The landmark of this site is an aspartate in a short, acidic loop, which the antibody's heavy chain surrounds with a backbone hydrogen bond, a histidine and an arginine. The target is a DUF1830 domain-containing protein from Cyanobacteriota, possibly just one domain of it, and the binder is an antibody Fv.

Target: MDLELSYKRYQLDIPRGIWQEFFAQLTDEHRGRLITVKQLDQELGDFNVLCQKPLFSITYDQPDHSNDLMVTVNRFLGTREAVYAHRIVSPQAVSIVTDEDGAIQSCTITDEDYAQTVISFQFQRLSPPGGF

Starting Fv: VH: EVQLQQSGAELVKPGASVKLSCTASGFIFRLYAIHWVKQRPEQGLEWIGRINDKLDILKYDPKFQGKATITADTSSNTAYLQLSSLTSEDTAVYYCARYAYLRYWGQGTTLTVSS VL: DIVLTQSQKFMSTSVGDRVSVTCKASQNIRNDLAWYQQKPGQSPKALIYSATFRSSGVPDRFTGSGSGTDFTLTISNVQSEDLAEYFCQQDYAVPFTFGGGTKLEIK

Structure prediction before any mutation:
Amino acid sequence: MDLELSYKRYQLDIPRGIWQEFFAQLTDEHRGRLITVKQLDQELGDFNVLCQKPLFSITYDQPDHSNDLMVTVNRFLGTREAVYAHRIVSPQAVSIVTDEDGAIQSCTITDEDYAQTVISFQFQRLSPPGGF
Amino acid sequence: EVQLQQSGAELVKPGASVKLSCTASGFIFRLYAIHWVKQRPEQGLEWIGRINDKLDILKYDPKFQGKATITADTSSNTAYLQLSSLTSEDTAVYYCARYAYLRYWGQGTTLTVSS
Amino acid sequence: DIVLTQSQKFMSTSVGDRVSVTCKASQNIRNDLAWYQQKPGQSPKALIYSATFRSSGVPDRFTGSGSGTDFTLTISNVQSEDLAEYFCQQDYAVPFTFGGGTKLEIK
């Protein structure tokens, strides 16, 4: 009997029209949760921009303003002020990886130059993620 | 704020059907699964099933196959639990809950099946 | 189906005490176990998810431990408002199942 059914992961594209609401809700539900932010570069490979930092906010500023995403973190769990921000300019696509209940595992933002920023939320289940 | 508002108490006769509702606010409804849970005082909590409308996932405990029908209407942010061929064993409080880890629960709907 | 057994149906304790509620799974469920508190007349409230992680707003005196088949919810420095029934629940495999509950009484 294959028990992998509880480990299924789903990739979803988030439509641009709901990005602002989506990231506001994601922030509210995960503030303080440890995140890792990676930048994917075809030539240099993966590298961490932020490693295991408490999430403060993720915000999308609409195209008629700066048209960027800002990921901000606190220095330590329990502080109330952001101490670092990572800016993603001109995002083109947002996708997430979830389980069957919609619990987020990661969020990938692709910019106009096709560079990818991957926000990983601290994995809390012991089972490995499916083949990502 | 995340809220799940359930429909009011129901008193119904055996053999009838009933449709319970659970209306969500404070989150993007279509991105999350809604679960239904039955509670009877001496039998505890029983998971009925879940629906994730965006992922097109609908799953039931086999004990509730044919008894329960779970649906969702994303335009009204509402999930439904329909119970058919009601018997006294269906008398219970029914909860809706939103994942993750069923963090958000509705207030419950009391269903009484009585002649 | 995965059976969750809470061997103690009732437990009695005093304010300030430390109490442990146990849950045993019929098979390995890794850390895919949650704990809920249900006070009289109220909906269940999530306390712990993934065996050890505290839900937002839950006091530090509630801690979860265990993995595999043996799980424990520990309440340190018990308070009068902790009068409730406590349920474990597995989300390892469908159908999801709950333990039978442990009613905690405060002397």

All structures and outcomes here are computed predictions, and none has been checked by experiment. Numbering runs sequentially along each chain, without an antibody scheme. Binder residues are marked heavy or light.

That aspartate is target D101, held by heavy A33, H35 and R50. Nearby, heavy I28 and L31 cover a hydrophobic patch around target F22, while light D32 and D91 pair with target R125. Each mutant is built on the best design so far, the incumbent, and compared with it.

## Mutant 1

Heavy R50Y + heavy L55R + light Y49L scores far below the starting design. No reliable pose emerges, so only the old contacts offer clues. Heavy R50 forms salt bridges with target E100 and D101, heavy L55 lies against target Y10, L12 and E100, and light Y49 hydrogen-bonds to target Q124. Losing the positive charge is a plausible cause, but three sites change together.

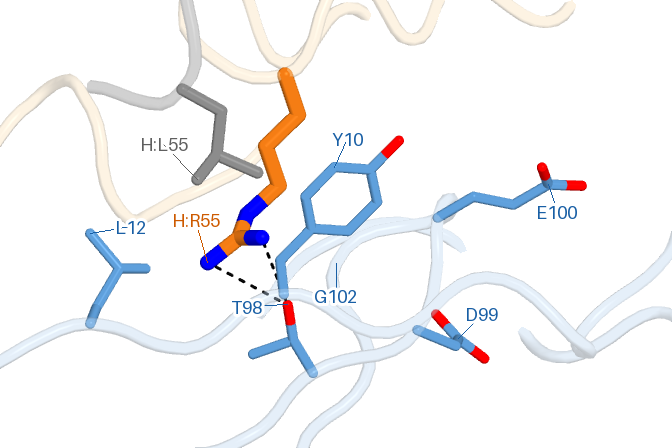
Heavy L55R near target Y10, L12 and E100, with the old side chain gray, the new one orange and target residues blue. In every panel, a dashed line is a polar contact in that particular model; the text goes by what most predictions agree on, which may be fewer bonds.

## Mutant 2

Heavy F27L + heavy R50Q is predicted to bind far more weakly, again without a trustworthy pose. Heavy F27 only grazes target Q25, whereas a neutral glutamine cannot replace the salt bridges of heavy R50. Both mutants lacking this arginine fare badly, which suggests the acidic loop needs it, though neither tests it alone.

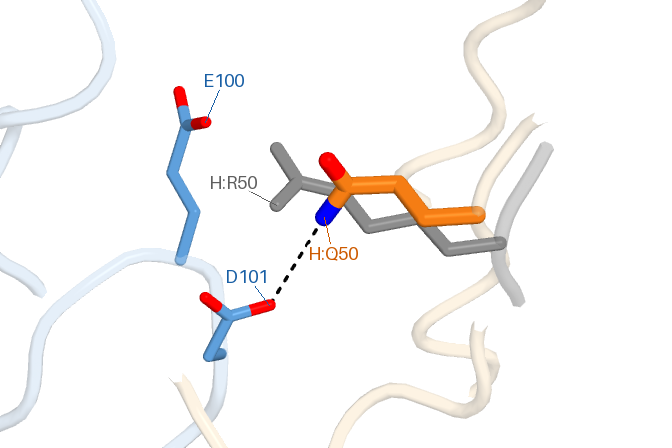
Heavy R50Q beside target E100 and D101.

## Mutant 3

With light F53L, the modelled interface deteriorates. The CDR-L2 phenylalanine rests on target Q124, but the leucine meets target R33 in a shifted pose. Heavy R103 and light S56 pick up target D28, while heavy I28 loses its backbone hydrogen bond to target Q25. The flat ring may help keep the Fv seated.

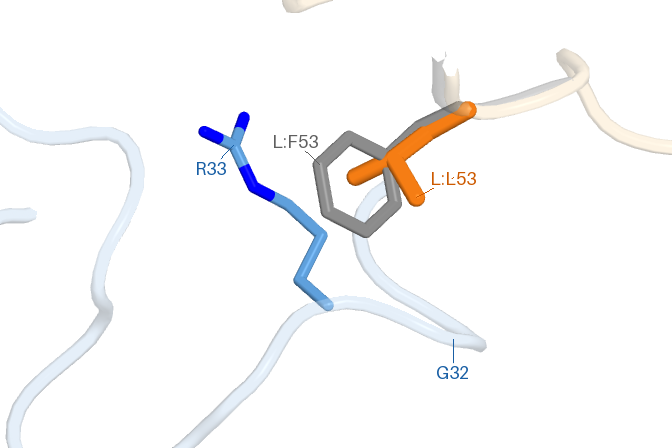
Light F53L near target G32 and R33, with the old binder overlaid on the new pose.

## Mutant 4

Light A93Q is predicted to diminish binding. The CDR-L3 alanine has no stable contact, and glutamine merely brushes target L3, E4 and L5. The longer polar side chain apparently earns little, and across the interface the bond between heavy I28 and target Q25 disappears.

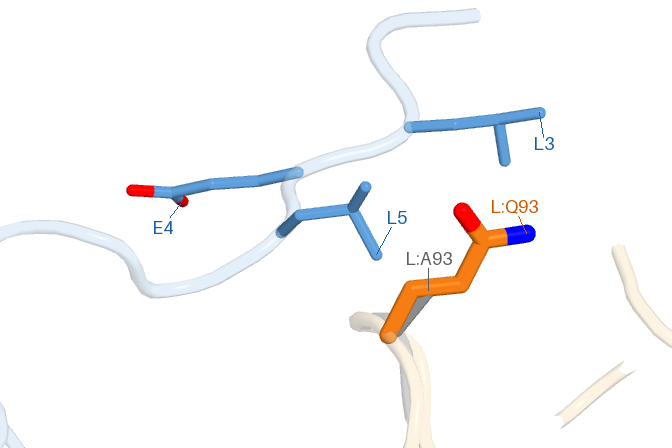
Light A93Q near target L3, E4 and L5, with the old binder overlaid on the new pose.

## Mutant 5

Light R30Y scores above the starting design and becomes the incumbent. Arginine at this CDR-L1 position only skims target L126, S127 and P128, while tyrosine settles against all three, as suits an aromatic ring beside leucine and proline. Heavy K59 also gains a salt bridge to target E4, and light I2 reaches target L3, so the benefit may be partly indirect.

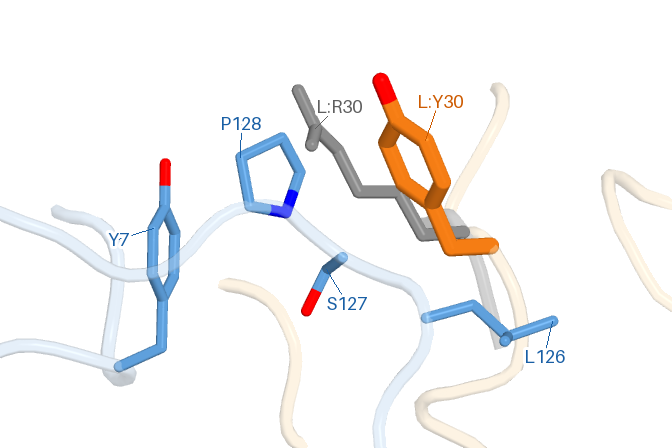
Light R30Y beside target L126, S127 and P128.

## Mutant 6

For heavy N52R + light Y30R + light P95V, the modelled interaction gets weaker. In CDR-H2, heavy R52 trades the asparagine's hydrogen bond to the target E100 backbone for bonds to target T98 and the D99 backbone. Light R30 keeps target L126 but gives up S127 and P128, and neither residue at light 95 makes a steady contact. The lost ring may contribute, but the effects cannot be separated.

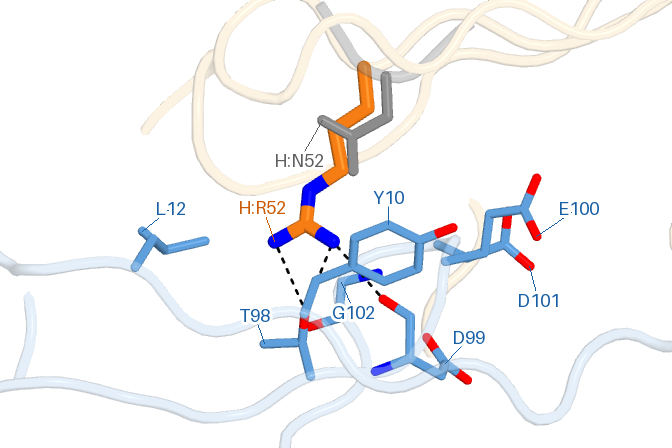
Heavy N52R near target T98, D99 and E100.

## Mutant 7

Heavy N52R + heavy Y99L + light Y30R is predicted to bind more tightly, and all three substitutions carry forward. Heavy R52 now hydrogen-bonds to target T98 and the backbones of both D99 and E100, a good use of a long donor on an acidic loop. In CDR-H3, heavy L99 hardly reaches target D101, which the tyrosine leaned on, while heavy R50 regains close contact with D101. Light R30 sits near the like charge of target R125.

Mutant 6 shares both arginines, so they do not guarantee a gain. The difference lies in having heavy Y99L, omitting light P95V, or both.

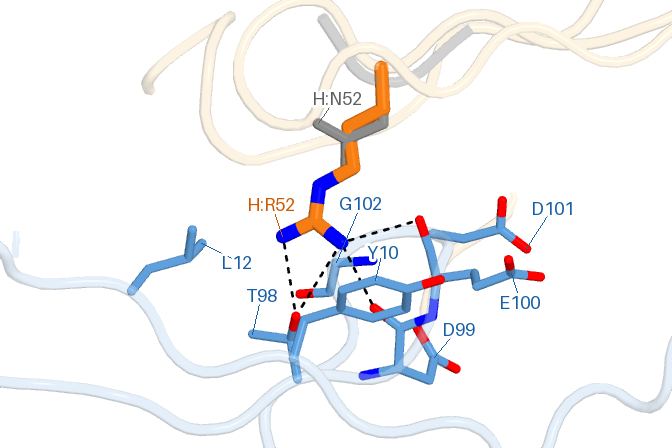
Heavy N52R alongside target T98, D99, E100 and D101.

## Mutant 8

Heavy L31D scores below the incumbent. The CDR-H1 leucine nestles against target I14 and F22, whereas aspartate makes only glancing contacts there and with L12, D101 and G102. A carboxylate is probably a poor fit between a greasy patch and an acidic loop.

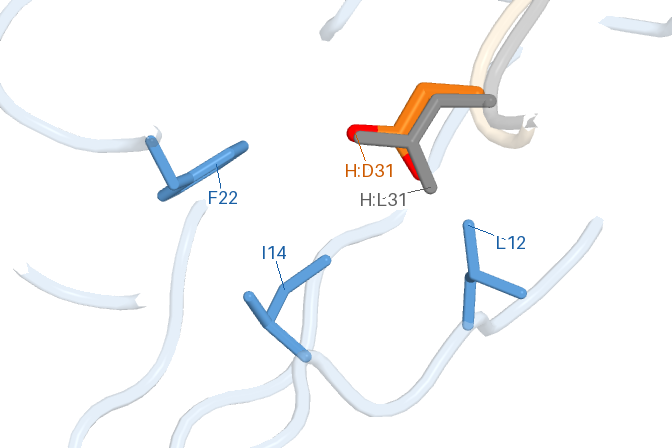
Heavy L31D facing target L12, I14 and F22.

## Mutant 9

Light N31W + light F96R leaves predicted binding about the same, and neither substitution is kept. Tryptophan retains contact with target R125 but forfeits the asparagine's hydrogen bonds to the backbones of Q124 and L126. Light R96, replacing a marginally engaged phenylalanine, adds a hydrogen bond to target S6 and a salt bridge to D101. A loss and a gain may be cancelling.

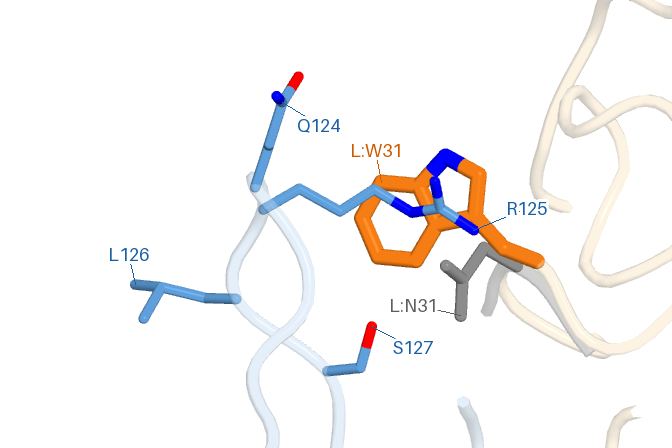
Light N31W beside target Q124, R125, L126 and S127.

## Mutant 10

The modelled interface deteriorates with heavy L99F + heavy Y104T. The old side chains lightly touch target D101 and E29, respectively, and the new ones hold no steady contact. Heavy R50 loses its close fit against target D101, and heavy Y101 leaves target R33, so these CDR-H3 positions may matter through how they arrange their neighbours.

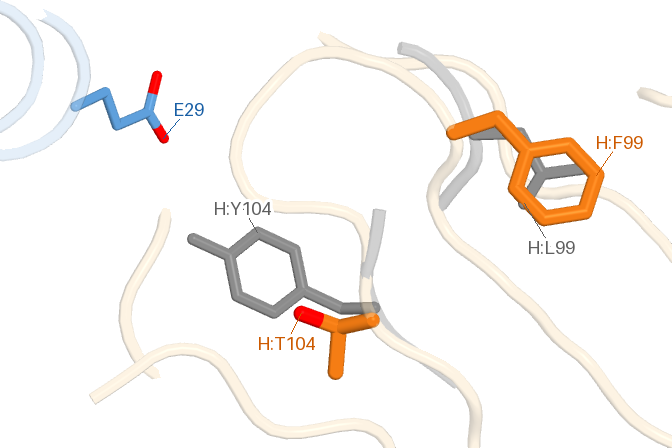
Heavy Y104T and heavy L99F, with target E29.

## Mutant 11

Heavy G26A scores level with the incumbent and is not carried forward. The glycine's faint contact with target Q25 vanishes, and CDR-H1 rearranges its contacts: heavy F27 engages target F22, Q25 and E29 as heavy I28 leaves I18, E21 and F22. One hydrophobic residue seems able to stand in for another.

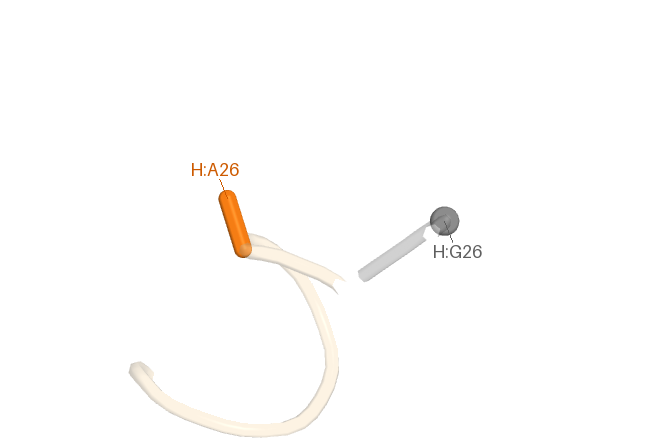
Heavy G26A, with the old binder overlaid on the new pose and no target residue near enough to draw.

## Mutant 12

Light Y49H + light P95V is predicted to boost binding, making this the new incumbent. Histidine at framework position 49 still rests on target Q124 but lacks the tyrosine's hydrogen bond, and valine loses the proline's slight contact with target D2. Those local changes do not explain the gain. It may come from heavy K59 forming a salt bridge with target E100 and heavy R103 no longer crowding the positive target R125. Neither substitution can be credited alone.

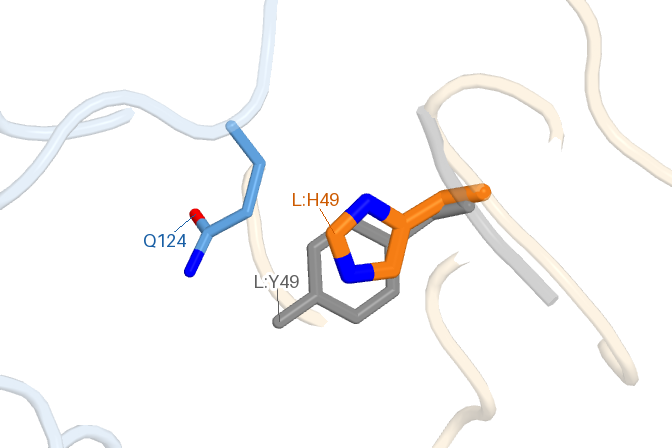
Light Y49H beside target Q124.

## Mutant 13

Heavy A33S makes no appreciable difference to the modelled interaction, so alanine stays. Serine preserves the backbone hydrogen bond and close fit with target D101, and adds bonds to D101 and the E100 backbone. Burying a hydroxyl may cost about as much as those bonds return.

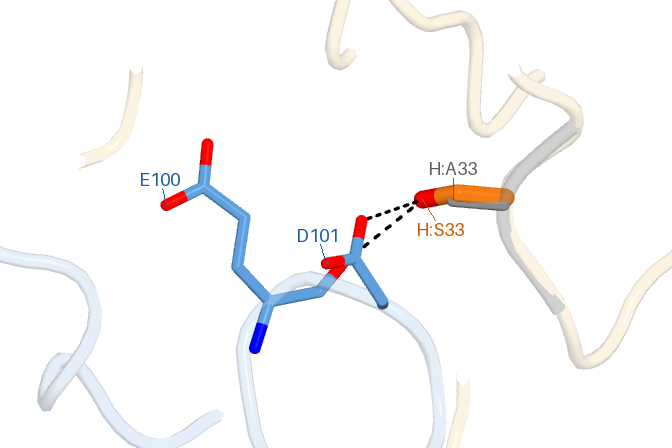
Heavy A33S next to target E100 and D101.

## Mutant 14

Heavy A100L is predicted to bind more weakly. The CDR-H3 alanine touches target A103, and leucine spreads across D101 and G102 as well. Heavy Y32 moves from target G102 to hydrogen-bond with Q25 and E29, while heavy Y101 loses target R33 and light H49 loses target Q124. The added bulk probably displaces well-placed neighbours.

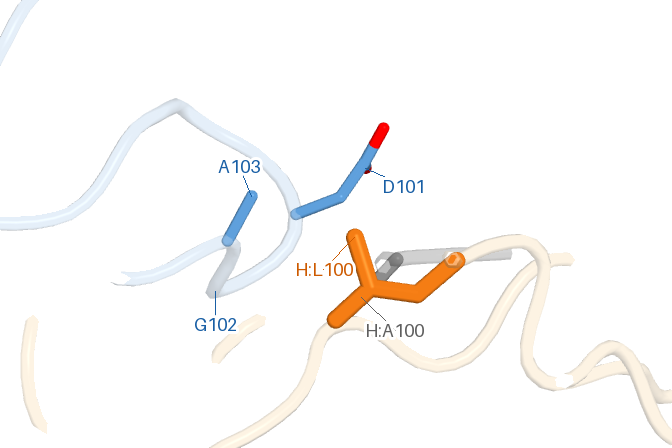
Heavy A100L against target D101, G102 and A103.

## Mutant 15

Heavy L31A + heavy K54Q + light N31V scores below the incumbent. Alanine no longer reaches target I14 and F22, and valine loses the asparagine's hold on the target Q124 to L126 stretch. Heavy Q54 just grazes target L12, where lysine had no stable contact. The result fits the need for a hydrophobe suggested by mutant 8, though the lost backbone bonds could also matter.

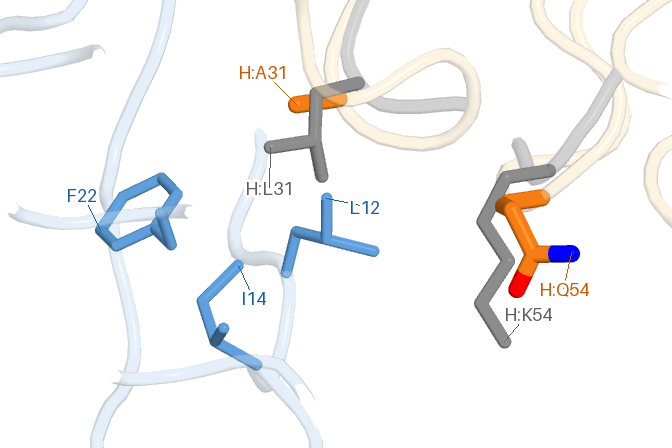
Heavy L31A and heavy K54Q near target L12, I14 and F22.

## Mutant 16

With heavy F27N + heavy Y101A + light F53S, the modelled interaction gets much weaker. Heavy N27, replacing a ring that skims target Q25, touches I18 and hydrogen-bonds to E21, but heavy I28 loses target I18, F22 and its bond to Q25. Heavy A101 contacts target G102 and A103 instead of H30 and R33, and light S53 lets go of target Q124. Removing three aromatics likely costs too much packing, in unknown shares.

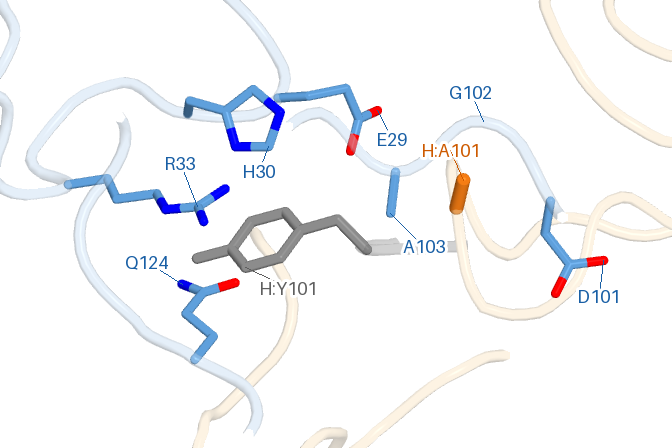
Heavy Y101A among target H30, R33, G102 and A103.

## Mutant 17

Light R30Y, on this background, leaves predicted binding essentially unchanged and is not kept. Tyrosine again covers target L126, S127 and P128. By now, however, the arginine hydrogen-bonds to target Y7 and the S127 backbone, so the swap that helped in mutant 5 probably just exchanges one useful set of contacts for another.

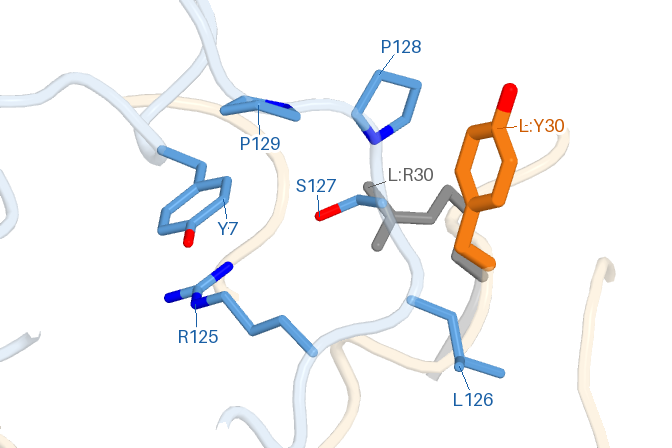
Light R30Y near target Y7, L126, S127 and P128.

## What the predictions favor

The best design is mutant 12, which carries heavy N52R + heavy Y99L + light Y49H + light P95V. It scores far above the start and has a confidently modelled interface.

Final Fv: VH: EVQLQQSGAELVKPGASVKLSCTASGFIFRLYAIHWVKQRPEQGLEWIGRIRDKLDILKYDPKFQGKATITADTSSNTAYLQLSSLTSEDTAVYYCARLAYLRYWGQGTTLTVSS VL: DIVLTQSQKFMSTSVGDRVSVTCKASQNIRNDLAWYQQKPGQSPKALIHSATFRSSGVPDRFTGSGSGTDFTLTISNVQSEDLAEYFCQQDYAVVFTFGGGTKLEIK

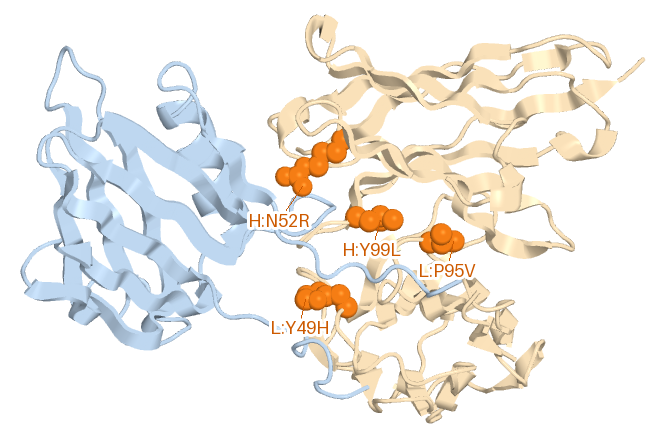
The final complex, with the target pale blue, the binder pale orange and side chains that differ from the start as orange spheres.

At the acidic loop around target D101, the predictions favor positive charges and hydrogen-bond donors: heavy R50 above all, with heavy H35, R52 and K59 in support. Small residues suit the spots directly against the loop, with alanine or serine at heavy 33 and alanine at heavy 100.

The patch of target I14, I18 and F22 favors hydrophobic cover from heavy L31 and I28, and heavy L55 and I57 do similar work around target Y10. Rings are preferred at light 53, on target Q124, and probably at heavy 101, on target H30 and R33.

Around target R125, the best model uses acidic light D32 and D91, with light N31 bonding to the adjacent backbone. Light 30 accepts arginine or tyrosine, and CDR-L3 adds backbone bonds to target E4 and S6.

The predictions argue against neutralizing heavy R50, putting an acid at heavy 31, enlarging heavy A100 to leucine or light A93 to glutamine, and stripping the aromatics. New contacts tend to pay only when the neighbouring ones survive.